# Minibinder variants against a CRP-like cAMP-binding protein

The target is a CRP-like cAMP-binding protein from Pseudonocardiaceae.

Target sequence: MRCDAGRVTGALCVTGNAGGVFHLCDGVVVAVESPGSPVAVVQDGAFAVAVGEVERCFVDESVDRAPRTADEGVASDLLLSETARRLDVLASLPFPLAPYRDRVVAAPGTEAAALTARQREIVAHATGRRTARDLAFVVGRSLYSVTVEISRMLGGGLLEIATPATSFGFSHWGLTSLRPRKAATQASGRFLDQSTSLPIRRRGEPGRHSGIV

Starting binder, the first reference: MRFIRVSRDVLIQVVGDEVTVYSFLPLTPEVQRVFREFMEELPVESFEGEIRHIEGEVYVDARIVFRVPEEEADELAEEVERRLRAVLEELAR

Predicted complex (target, then binder):
């Protein structure tokens, strides 16, 4: 779902990994908070939300103040246009990168002397455990700029995706059958008692999301 | 909605009656114990994950959803945060 922020005042909330909150005043986005963005610039926060795995999107009009007052903000149509442009740039790159899921490692034979300073900074932290989001936080740069650079480095053979060896889901552990959780506090003993029962395991629903390339 | 960034590898998201943990942690006895304690002691609705092998170490990329009445969600999130910070400190040693 797109951010449809006509003349709304309040918060547009986006859940998922990594999600975020757009603070609006009369159709102007005055702040974006996202755990995917290391910088407090509205355009960078918007990109961090949009490139993520969006689960739900809703408006909370009871939020009447941004946590930080911006002096100008960005009109919602301009922010949408800029975000779309950034996504188009990413889509035009030869490597489909998932900034919250794909973890990168320096390719064998990558020589520091042949790299730009920005590339060396990324390679120094690309140990196979870090996504583009993680690297953006480590180097303190926008998620957009770091994602584009990593995608180019992947295409150029300077980085590789760390390949997972095994994937399986835990979602069908028998404890998930306690969906009537409003009585779960009273049934907490049953929850613990179920630890002695074999969980009903359902196949075909691993924890992998469709965003994994 | 509210975010708690516990570390680079651990995020807590609170929305209404739902508390969600996104984590990428090594599969050590300490981490396994915390995940077991979540399942045994807290109102877990789902626990999804992938096992990843990276340079001889095993990691769990997990999404854990808890469900409680909305008025209890902040307290639950704080308890989950506390436990996750404790295990992160153990791992740092």
């Amino acid at each position: 779902m797109r951010c449809d922020a006509g003349r709304v005042t309040g918060a547009l909330c986006v859940t998922g990994n990594a999600g975020g909150v757009f603070h609006l005043c009369d159709g102007v986005v005055v702040a974006v908070e996202s755990p995917g963005s290391p910088v407090a610039v509205v355009q960078d926060g918007a990109f961090a939300v949009a490139v993520g795995e969006v689960e739900r999107c809703f408006v909370d009009e009871s939020v009447d103040r941004a946590p930080r007052t911006a002096d100008e903000g960005v009109a919602s149509d301009l922010l949408l246009s800029e975000t779309a442009r950034r996504l188009d740039v990413l889509a035009s790159l030869p490597f489909p990168l998932a900034p919250y899921r794909d973890r990168v490692v320096a390719a064998p034979g990558t020589e520091a002397a042949a790299l730009t300073a920005r590339q060396r900074e990324i390679v120094a932290h690309a140990t196979g455990r870090r996504t583009a989001r993680d690297l953006a936080f480590v180097v303190g740069r926008s998620l957009y700029s770091v994602t584009v650079e990593i995608s180019r480095m992947l295409g150029g053979g300077l980085l590789e995706i760390a390949t997972p060896a095994t994937s399986f889901g835990f979602s069908h552990w028998g404890l998930t059958s306690l969906r009537p959780r409003k009585a779960a506090t009273q049934a907490s003993g049953r929850f613990l008692d179920q630890s002695t029962s074999l969980p009903i395991r359902r196949r075909g629903e691993p924890g992998r999301h469709s965003g994994i390339v | 909605m509210r975010f708690i960034r516990v570390s680079r590898d651990v995020l807590i998201q609170v929305v209404g009656d739902e508390v969600t943990v996104y984590s990428f942690l090594p599969l050590t006895p300490e981490v396994q114990r915390v995940f077991r304690e979540f399942m045994e002691e807290l109102p877990v609705e789902s626990f999804e994950g992938e096992i990843r092998h990276i340079e001889g170490e095993v990691y769990v990329d997990a999404r854990i959803v808890f469900r409680v009445p909305e008025e209890e969600a902040d307290e639950l999130a704080e308890e989950v945060e506390r436990r996750l910070r404790a295990v992160l400190e153990e791992l740092a040693r």

All structures and changes in binding here are computed predictions, not measurements.

## Variant 1

Problem: The binder's Met1 lies against target Cys13, Val14, Thr15 and Val21. Should I expect methionine 1 to serine to leave binding intact, or change it?

Solution: Predicted binding becomes far worse. The variant cannot be placed reliably on the target, perhaps because serine is too small and polar for this patch.

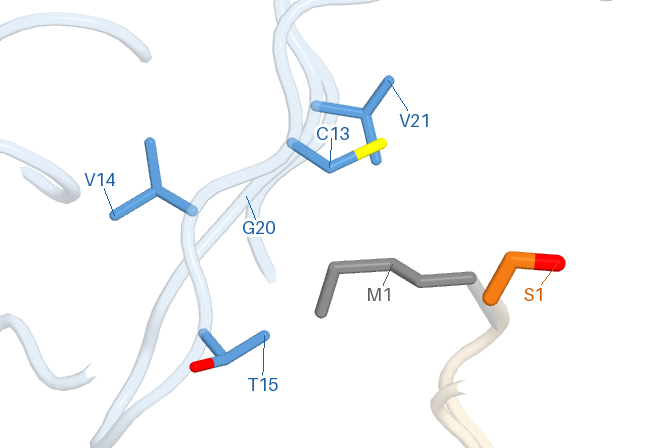
Methionine 1 to serine, overlaid on the reference pose, with the old side chain gray, the new orange, and target Cys13, Val14, Thr15 and Val21 blue. Only one of the repeated predictions is pictured each time, with dashes for its possible hydrogen bonds; the text follows the consensus of the predictions, so the two can differ.

## Variant 2

Problem: The binder's Arg5 touches target Phe137, near the likewise positive Arg133. Does the arginine 5 to glutamine variant bind worse than the reference?

Solution: No, it is predicted to bind better and becomes the reference. Gln5 hydrogen-bonds to target Arg133, and in the shifted pose binder Glu50 pairs with target Arg101. Removing charge repulsion probably helps.

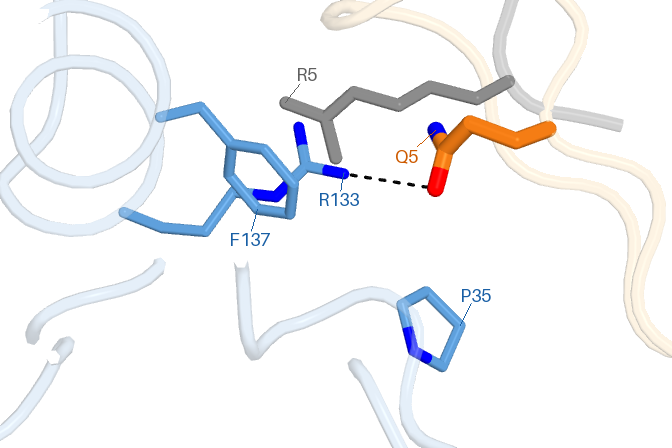
Arginine 5 to glutamine, with target Pro35, Arg133 and Phe137.

## Variant 3

Problem: The binder's Met1 touches target Cys13 to Thr15, its Phe3 meets Gly19, Gly20 and Pro35, and its Glu50 contacts Arg101 and Ser167. Would binding be better or worse after methionine 1 to tyrosine, phenylalanine 3 to leucine and glutamate 50 to threonine?

Solution: Far worse, by prediction. No dependable pose emerges. Altered packing and removal of glutamate's charge could both contribute.

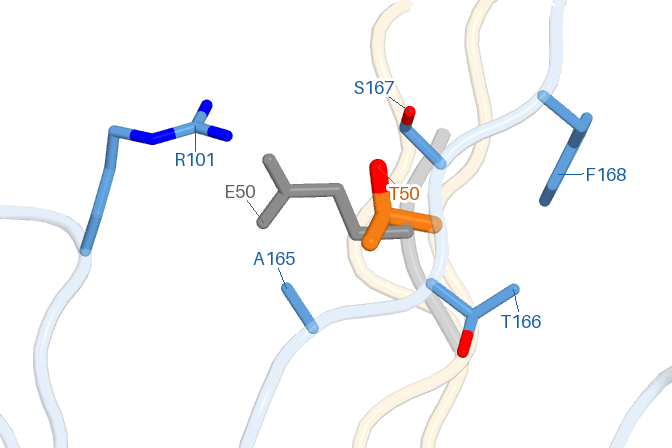
Glutamate 50 to threonine, overlaid on the reference pose, with target Arg101 and Ser167.

## Variant 4

Problem: The binder's helical Glu40 makes no lasting target contact. Can you tell whether glutamate 40 to valine damages the interface?

Solution: Yes, predicted binding suffers greatly. The pose becomes uncertain. Contacts do not explain this, though valine generally suits helices poorly.

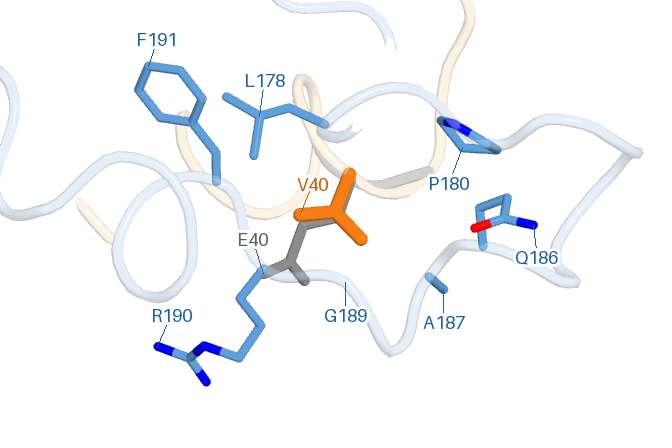
Glutamate 40 to valine, overlaid on the reference pose, with target Leu178, Arg190 and Phe191.

## Variant 5

Problem: The binder's Tyr22 rests against target Gly16 and Asn17 and hydrogen-bonds to Glu55. Should tyrosine 22 to asparagine preserve binding, or change it?

Solution: Predicted binding changes for the worse. Asn22 keeps no stable contact, and binder Leu11 leaves target Ala18. The shorter side chain probably cannot reach the target's loop.

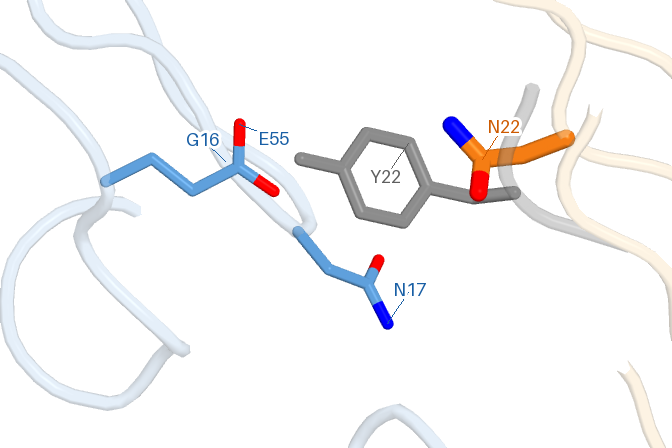
Tyrosine 22 to asparagine, with target Gly16, Asn17 and Glu55.

## Variant 6

Problem: The binder's Met1 lies along the target strand from Cys13 to Thr15. Is the methionine 1 to tryptophan variant worse than the reference?

Solution: Yes, its modelled binding is worse. Trp1 meets target Cys13, Gly20, Val21 and Phe58 but loses Val14 and Thr15. Flexible methionine may follow this strand better than a bulky ring.

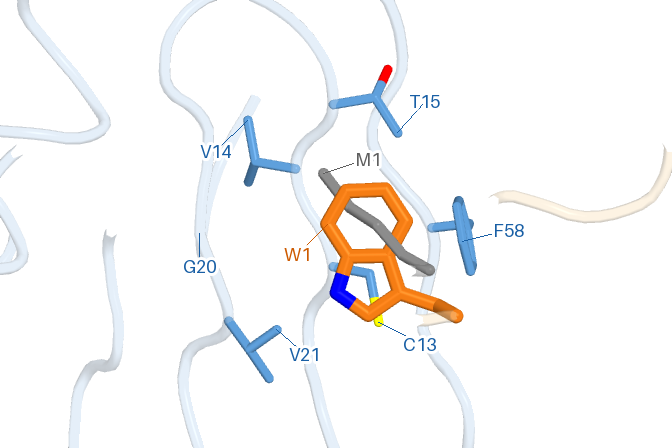
Methionine 1 to tryptophan, with target Cys13 to Thr15, Val21 and Phe58.

## Variant 7

Problem: The binder's Ile51 touches target Phe168 and shares a backbone hydrogen bond with Thr166. Would binding be better or worse after isoleucine 51 to leucine?

Solution: Neither: it is predicted to be similar, and the reference stays. Leu51 loses the hydrogen bond but still meets target Phe168, which may suffice.

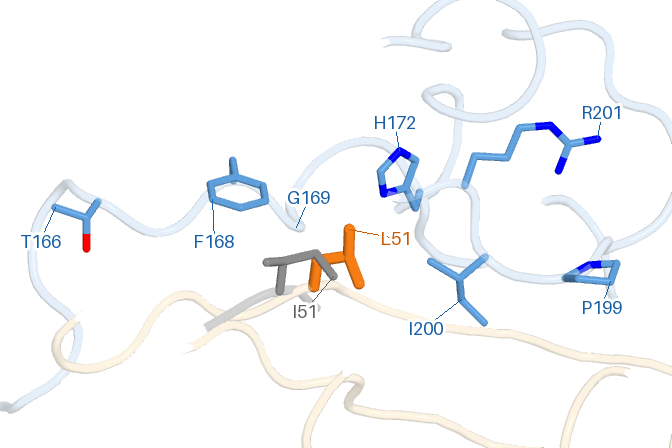
Isoleucine 51 to leucine, with target Thr166 and Phe168.

## Variant 8

Problem: Val58, on a binder strand, has no persistent target partner. Does valine 58 to glutamate damage the interface?

Solution: No, binding is expected to hold, and the reference is unchanged. Glu58 also lacks a steady partner, which probably explains the tolerance.

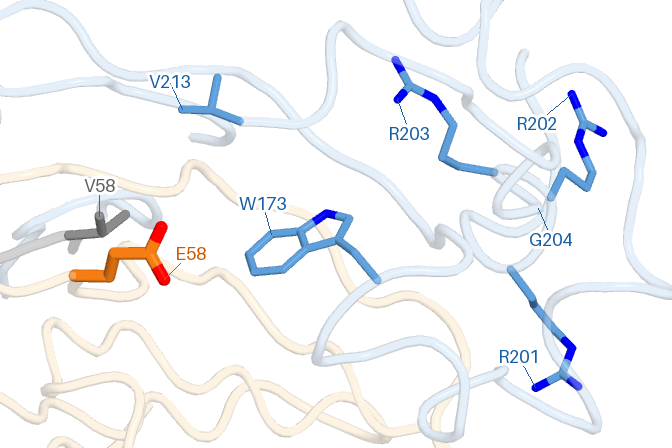
Valine 58 to glutamate, with target Trp173 and Arg201 to Arg203.

## Variant 9

Problem: The binder's Leu27 has no stable contact, its Glu50 meets target Arg101 and Ser167, and its Ile54 touches Gly128, Arg129 and Thr163. Should leucine 27 to methionine, glutamate 50 to tryptophan and isoleucine 54 to serine leave binding intact?

Solution: No, computed binding is far worse. In a different pose, Met27 grazes target Trp173, while Trp50 and Ser54 disengage. The lost salt bridge and packing may both matter.

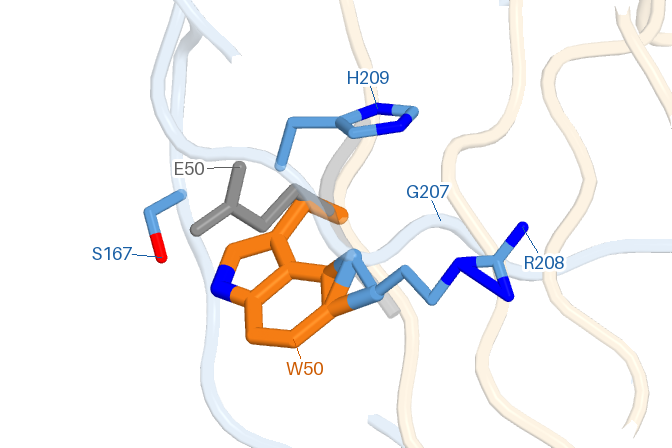
Glutamate 50 to tryptophan, with the reference overlaid on the new pose, beside target Ser167 and Arg208.

## Variant 10

Problem: The binder's Gln5 hydrogen-bonds to target Arg133. Its Gly49 and Ile51 pair with the backbone of target Phe168 and Thr166, respectively. Is binding worse with glutamine 5 to arginine, glycine 49 to leucine and isoleucine 51 to leucine?

Solution: Yes, it is predicted to be far worse. Arg5 contacts target Pro35 and Phe137. Leu49 and Leu51 touch target Phe170 and Phe168 but lose their backbone pairing. Since Leu51 alone is tolerated, suspicion falls on the other replacements.

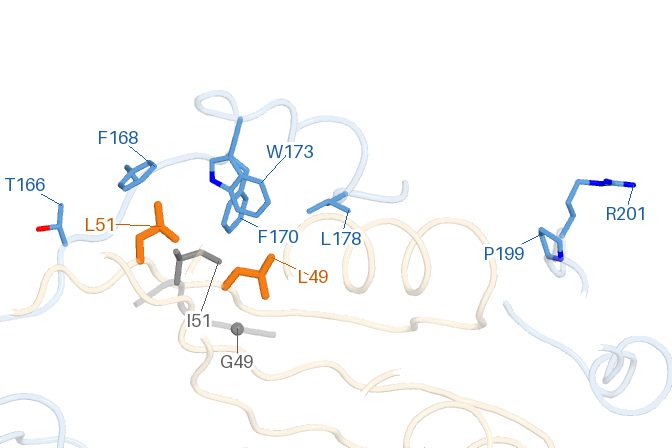
Isoleucine 51 to leucine and glycine 49 to leucine, with target Thr166, Phe168 and Phe170.

## Variant 11

Problem: The binder's Arg8 hydrogen-bonds through its backbone to target Arg133. Binder Val15 touches target Thr15 and Phe58, and binder Glu48 brushes target Phe168 and Gly169. Would binding be better or worse after arginine 8 to glutamate, valine 15 to alanine and glutamate 48 to threonine?

Solution: Far better, by prediction, and this becomes the reference. Glu8 forms a salt bridge with target Arg130, despite nearby Asp134. Ala15 retains target Phe58, and Thr48 skims target Phe170. The charge pairing plausibly helps, but no replacement is tested alone.

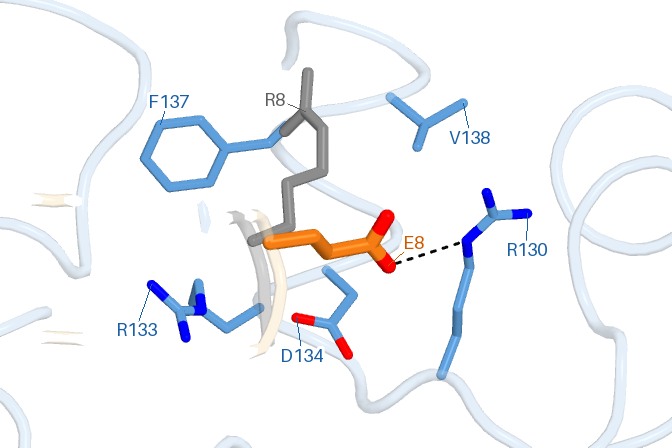
Arginine 8 to glutamate, with target Arg130, Arg133 and Asp134.

## Variant 12

Problem: The binder's Phe3 covers target Gly19, Gly20 and Pro35, its Phe24 meets Arg103 and Arg129, and its Pro43 lacks a steady partner. Do phenylalanine 3 to isoleucine, phenylalanine 24 to glutamate and proline 43 to aspartate damage the interface?

Solution: Yes, modelled binding suffers greatly. Ile3 loses target Gly19, Glu24 pairs with target Arg103 but loses Arg129, and Asp43 stays unengaged. Binder Glu8 also loses its salt bridge. Reduced aromatic packing may contribute.

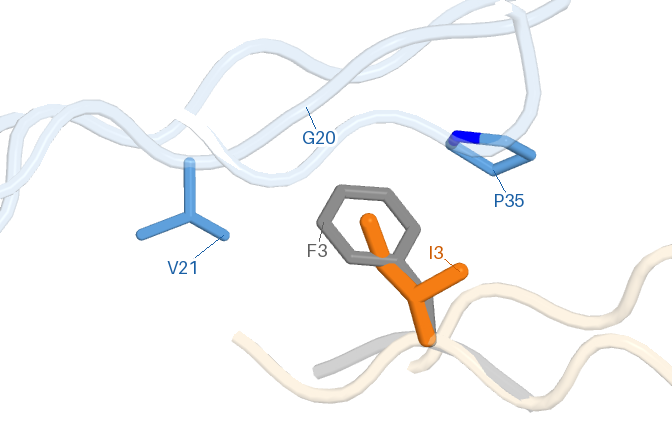
Phenylalanine 3 to isoleucine, with the reference overlaid on the new pose, beside target Gly20, Val21 and Pro35.

## Variant 13

Problem: The binder's helical Met39 touches target Leu175. Should I expect methionine 39 to alanine to preserve binding, or change it?

Solution: Predicted binding stays intact, and the reference stands. Ala39 loses the contact, suggesting that it contributes little.

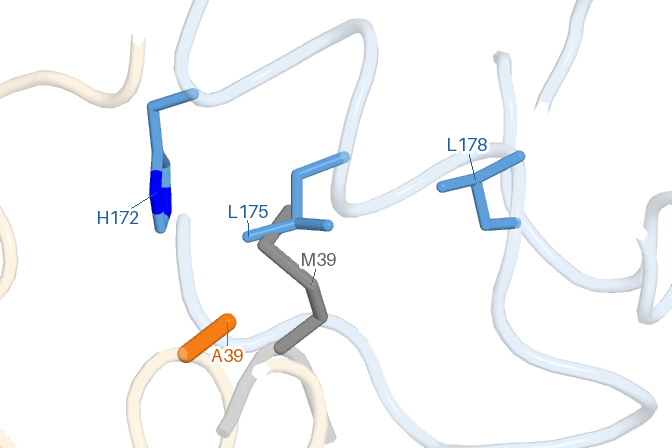
Methionine 39 to alanine, with target His172, Leu175 and Leu178.

## Variant 14

Problem: The binder's Tyr22 lies against target Gly16 and Asn17, hydrogen-bonding to the latter's backbone. Is the tyrosine 22 to phenylalanine variant worse than the reference?

Solution: No, it is predicted to be equivalent, and is not carried forward. Phe22 keeps the packing without the hydrogen bond. Alongside variant 5, this suggests the ring matters more than the hydroxyl.

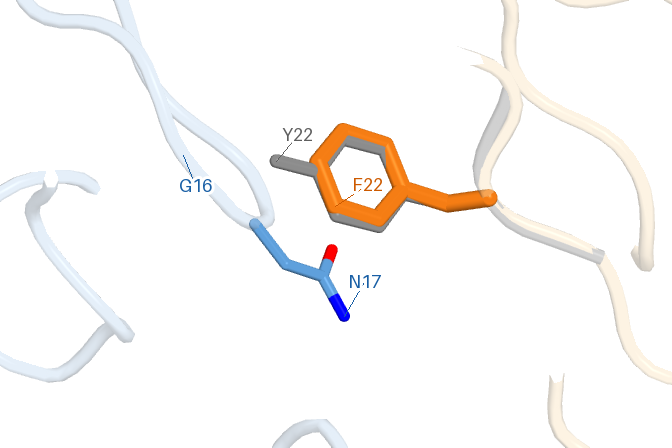
Tyrosine 22 to phenylalanine, with the reference overlaid on the new pose, beside target Gly16 and Asn17.

## Variant 15

Problem: The binder's Glu18 forms a salt bridge with target Arg56, near negative Glu55. Would binding be better or worse after glutamate 18 to asparagine?

Solution: Neither: computed binding is similar, and the reference stays. Asn18 only grazes target Arg56, so lost attraction and relieved repulsion may cancel.

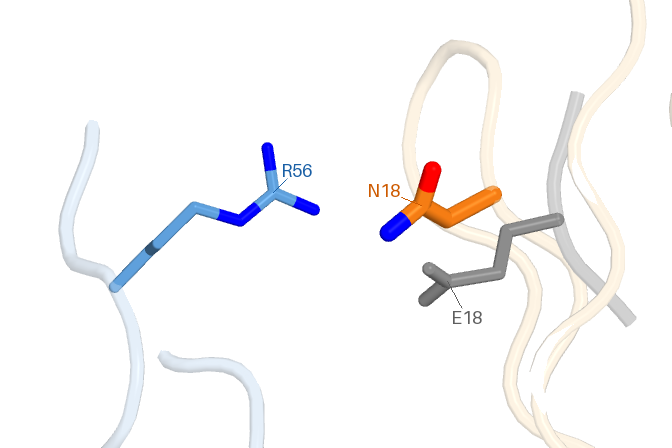
Glutamate 18 to asparagine, with target Arg56.

## Variant 16

Problem: The binder's Glu50 pairs with target Arg101 and touches Ser167. Can you tell whether glutamate 50 to aspartate damages the interface?

Solution: Binding is expected to hold, with the reference unchanged. Asp50 keeps the salt bridge and hydrogen-bonds to target Ser167, so either acid seems adequate.

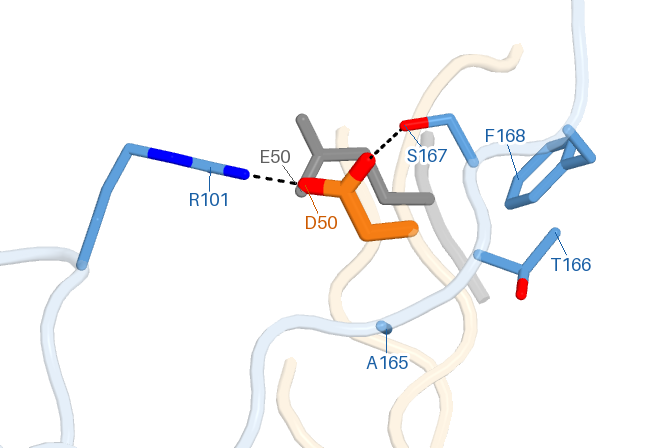
Glutamate 50 to aspartate, with target Arg101 and Ser167.

## Variant 17

Problem: The binder's Met39 rests against target Leu175. Should methionine 39 to phenylalanine leave binding intact, or change it?

Solution: Modelled binding is intact, and the reference remains. Phe39 meets target Trp173 instead, while binder Gln13 loses its hydrogen bond to target Ala18. As with alanine, this position appears permissive.

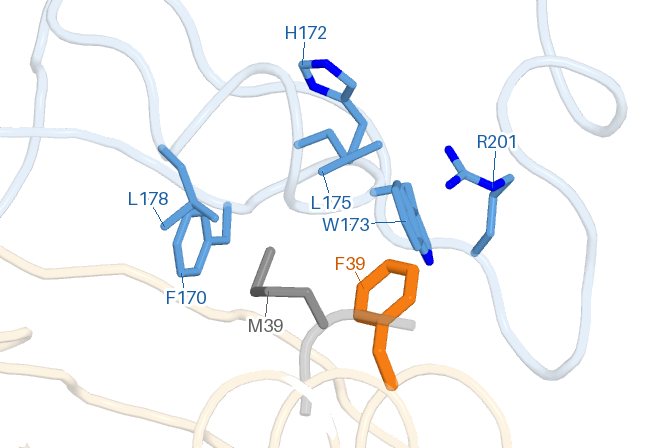
Methionine 39 to phenylalanine, with target Trp173 and Leu175.

## Variant 18

Problem: Arg52, on a binder strand, sits near the target's positive Arg101. Does the arginine 52 to tyrosine variant bind worse than the reference?

Solution: No, it is predicted to bind better and becomes the reference. Tyr52 nestles against target Arg103, Ala162, Thr163 and Pro164, and binder Glu50 also reaches Pro164. The neutral ring probably exchanges repulsion for packing.

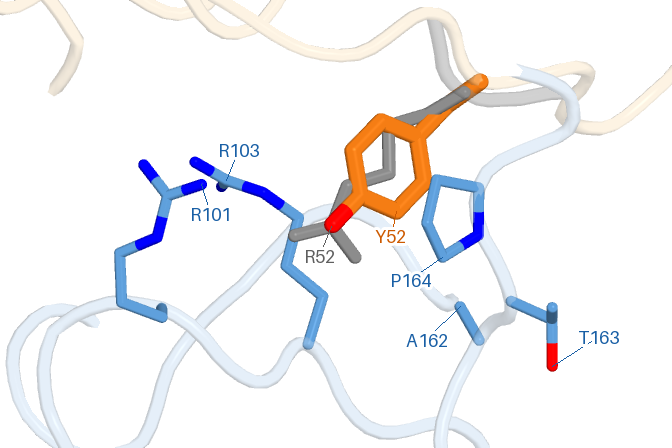
Arginine 52 to tyrosine, with the reference overlaid on the new pose, beside target Arg101, Arg103 and Ala162 to Pro164.

## What the predictions favor

Variant 18 is the best overall, with far better predicted binding than the start. It carries Gln5, Glu8, Ala15, Thr48 and Tyr52.

Final sequence: MRFIQVSEDVLIQVAGDEVTVYSFLPLTPEVQRVFREFMEELPVESFTGEIYHIEGEVYVDARIVFRVPEEEADELAEEVERRLRAVLEELAR

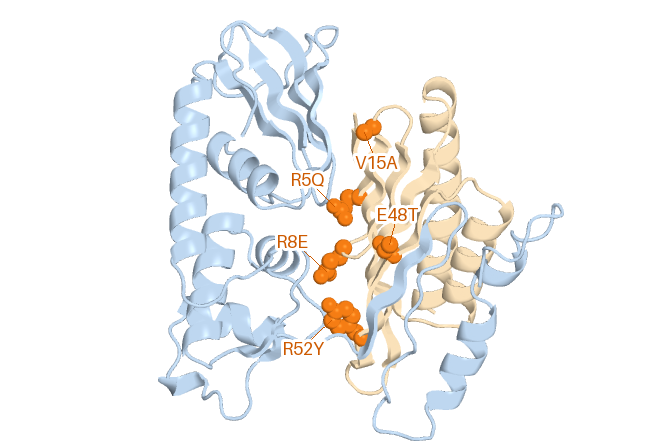
The final complex, with the target pale blue, the binder pale orange and side chains that differ from the start as orange spheres.

The predictions favor a binder strand, residues 45 to 51, whose backbone pairs with the target between Ala165 and His172. For packing, they favor methionine at binder position 1, an aromatic ring at 22, isoleucine or leucine at 51, and tyrosine at 52. Near the target's arginines, they favor neutral glutamine at 5 and appear to suit either acid at 50. Support for binder Phe3, Glu8, Phe24, Gly49 and Ile54 is less direct, coming from combined replacements. Positions 18, 39 and 58 tolerate the changes tried.

The predictions argue against serine or tryptophan at binder position 1, asparagine at 22, valine at 40, and arginine at 5 or 52, where it faces the target's own positive charges.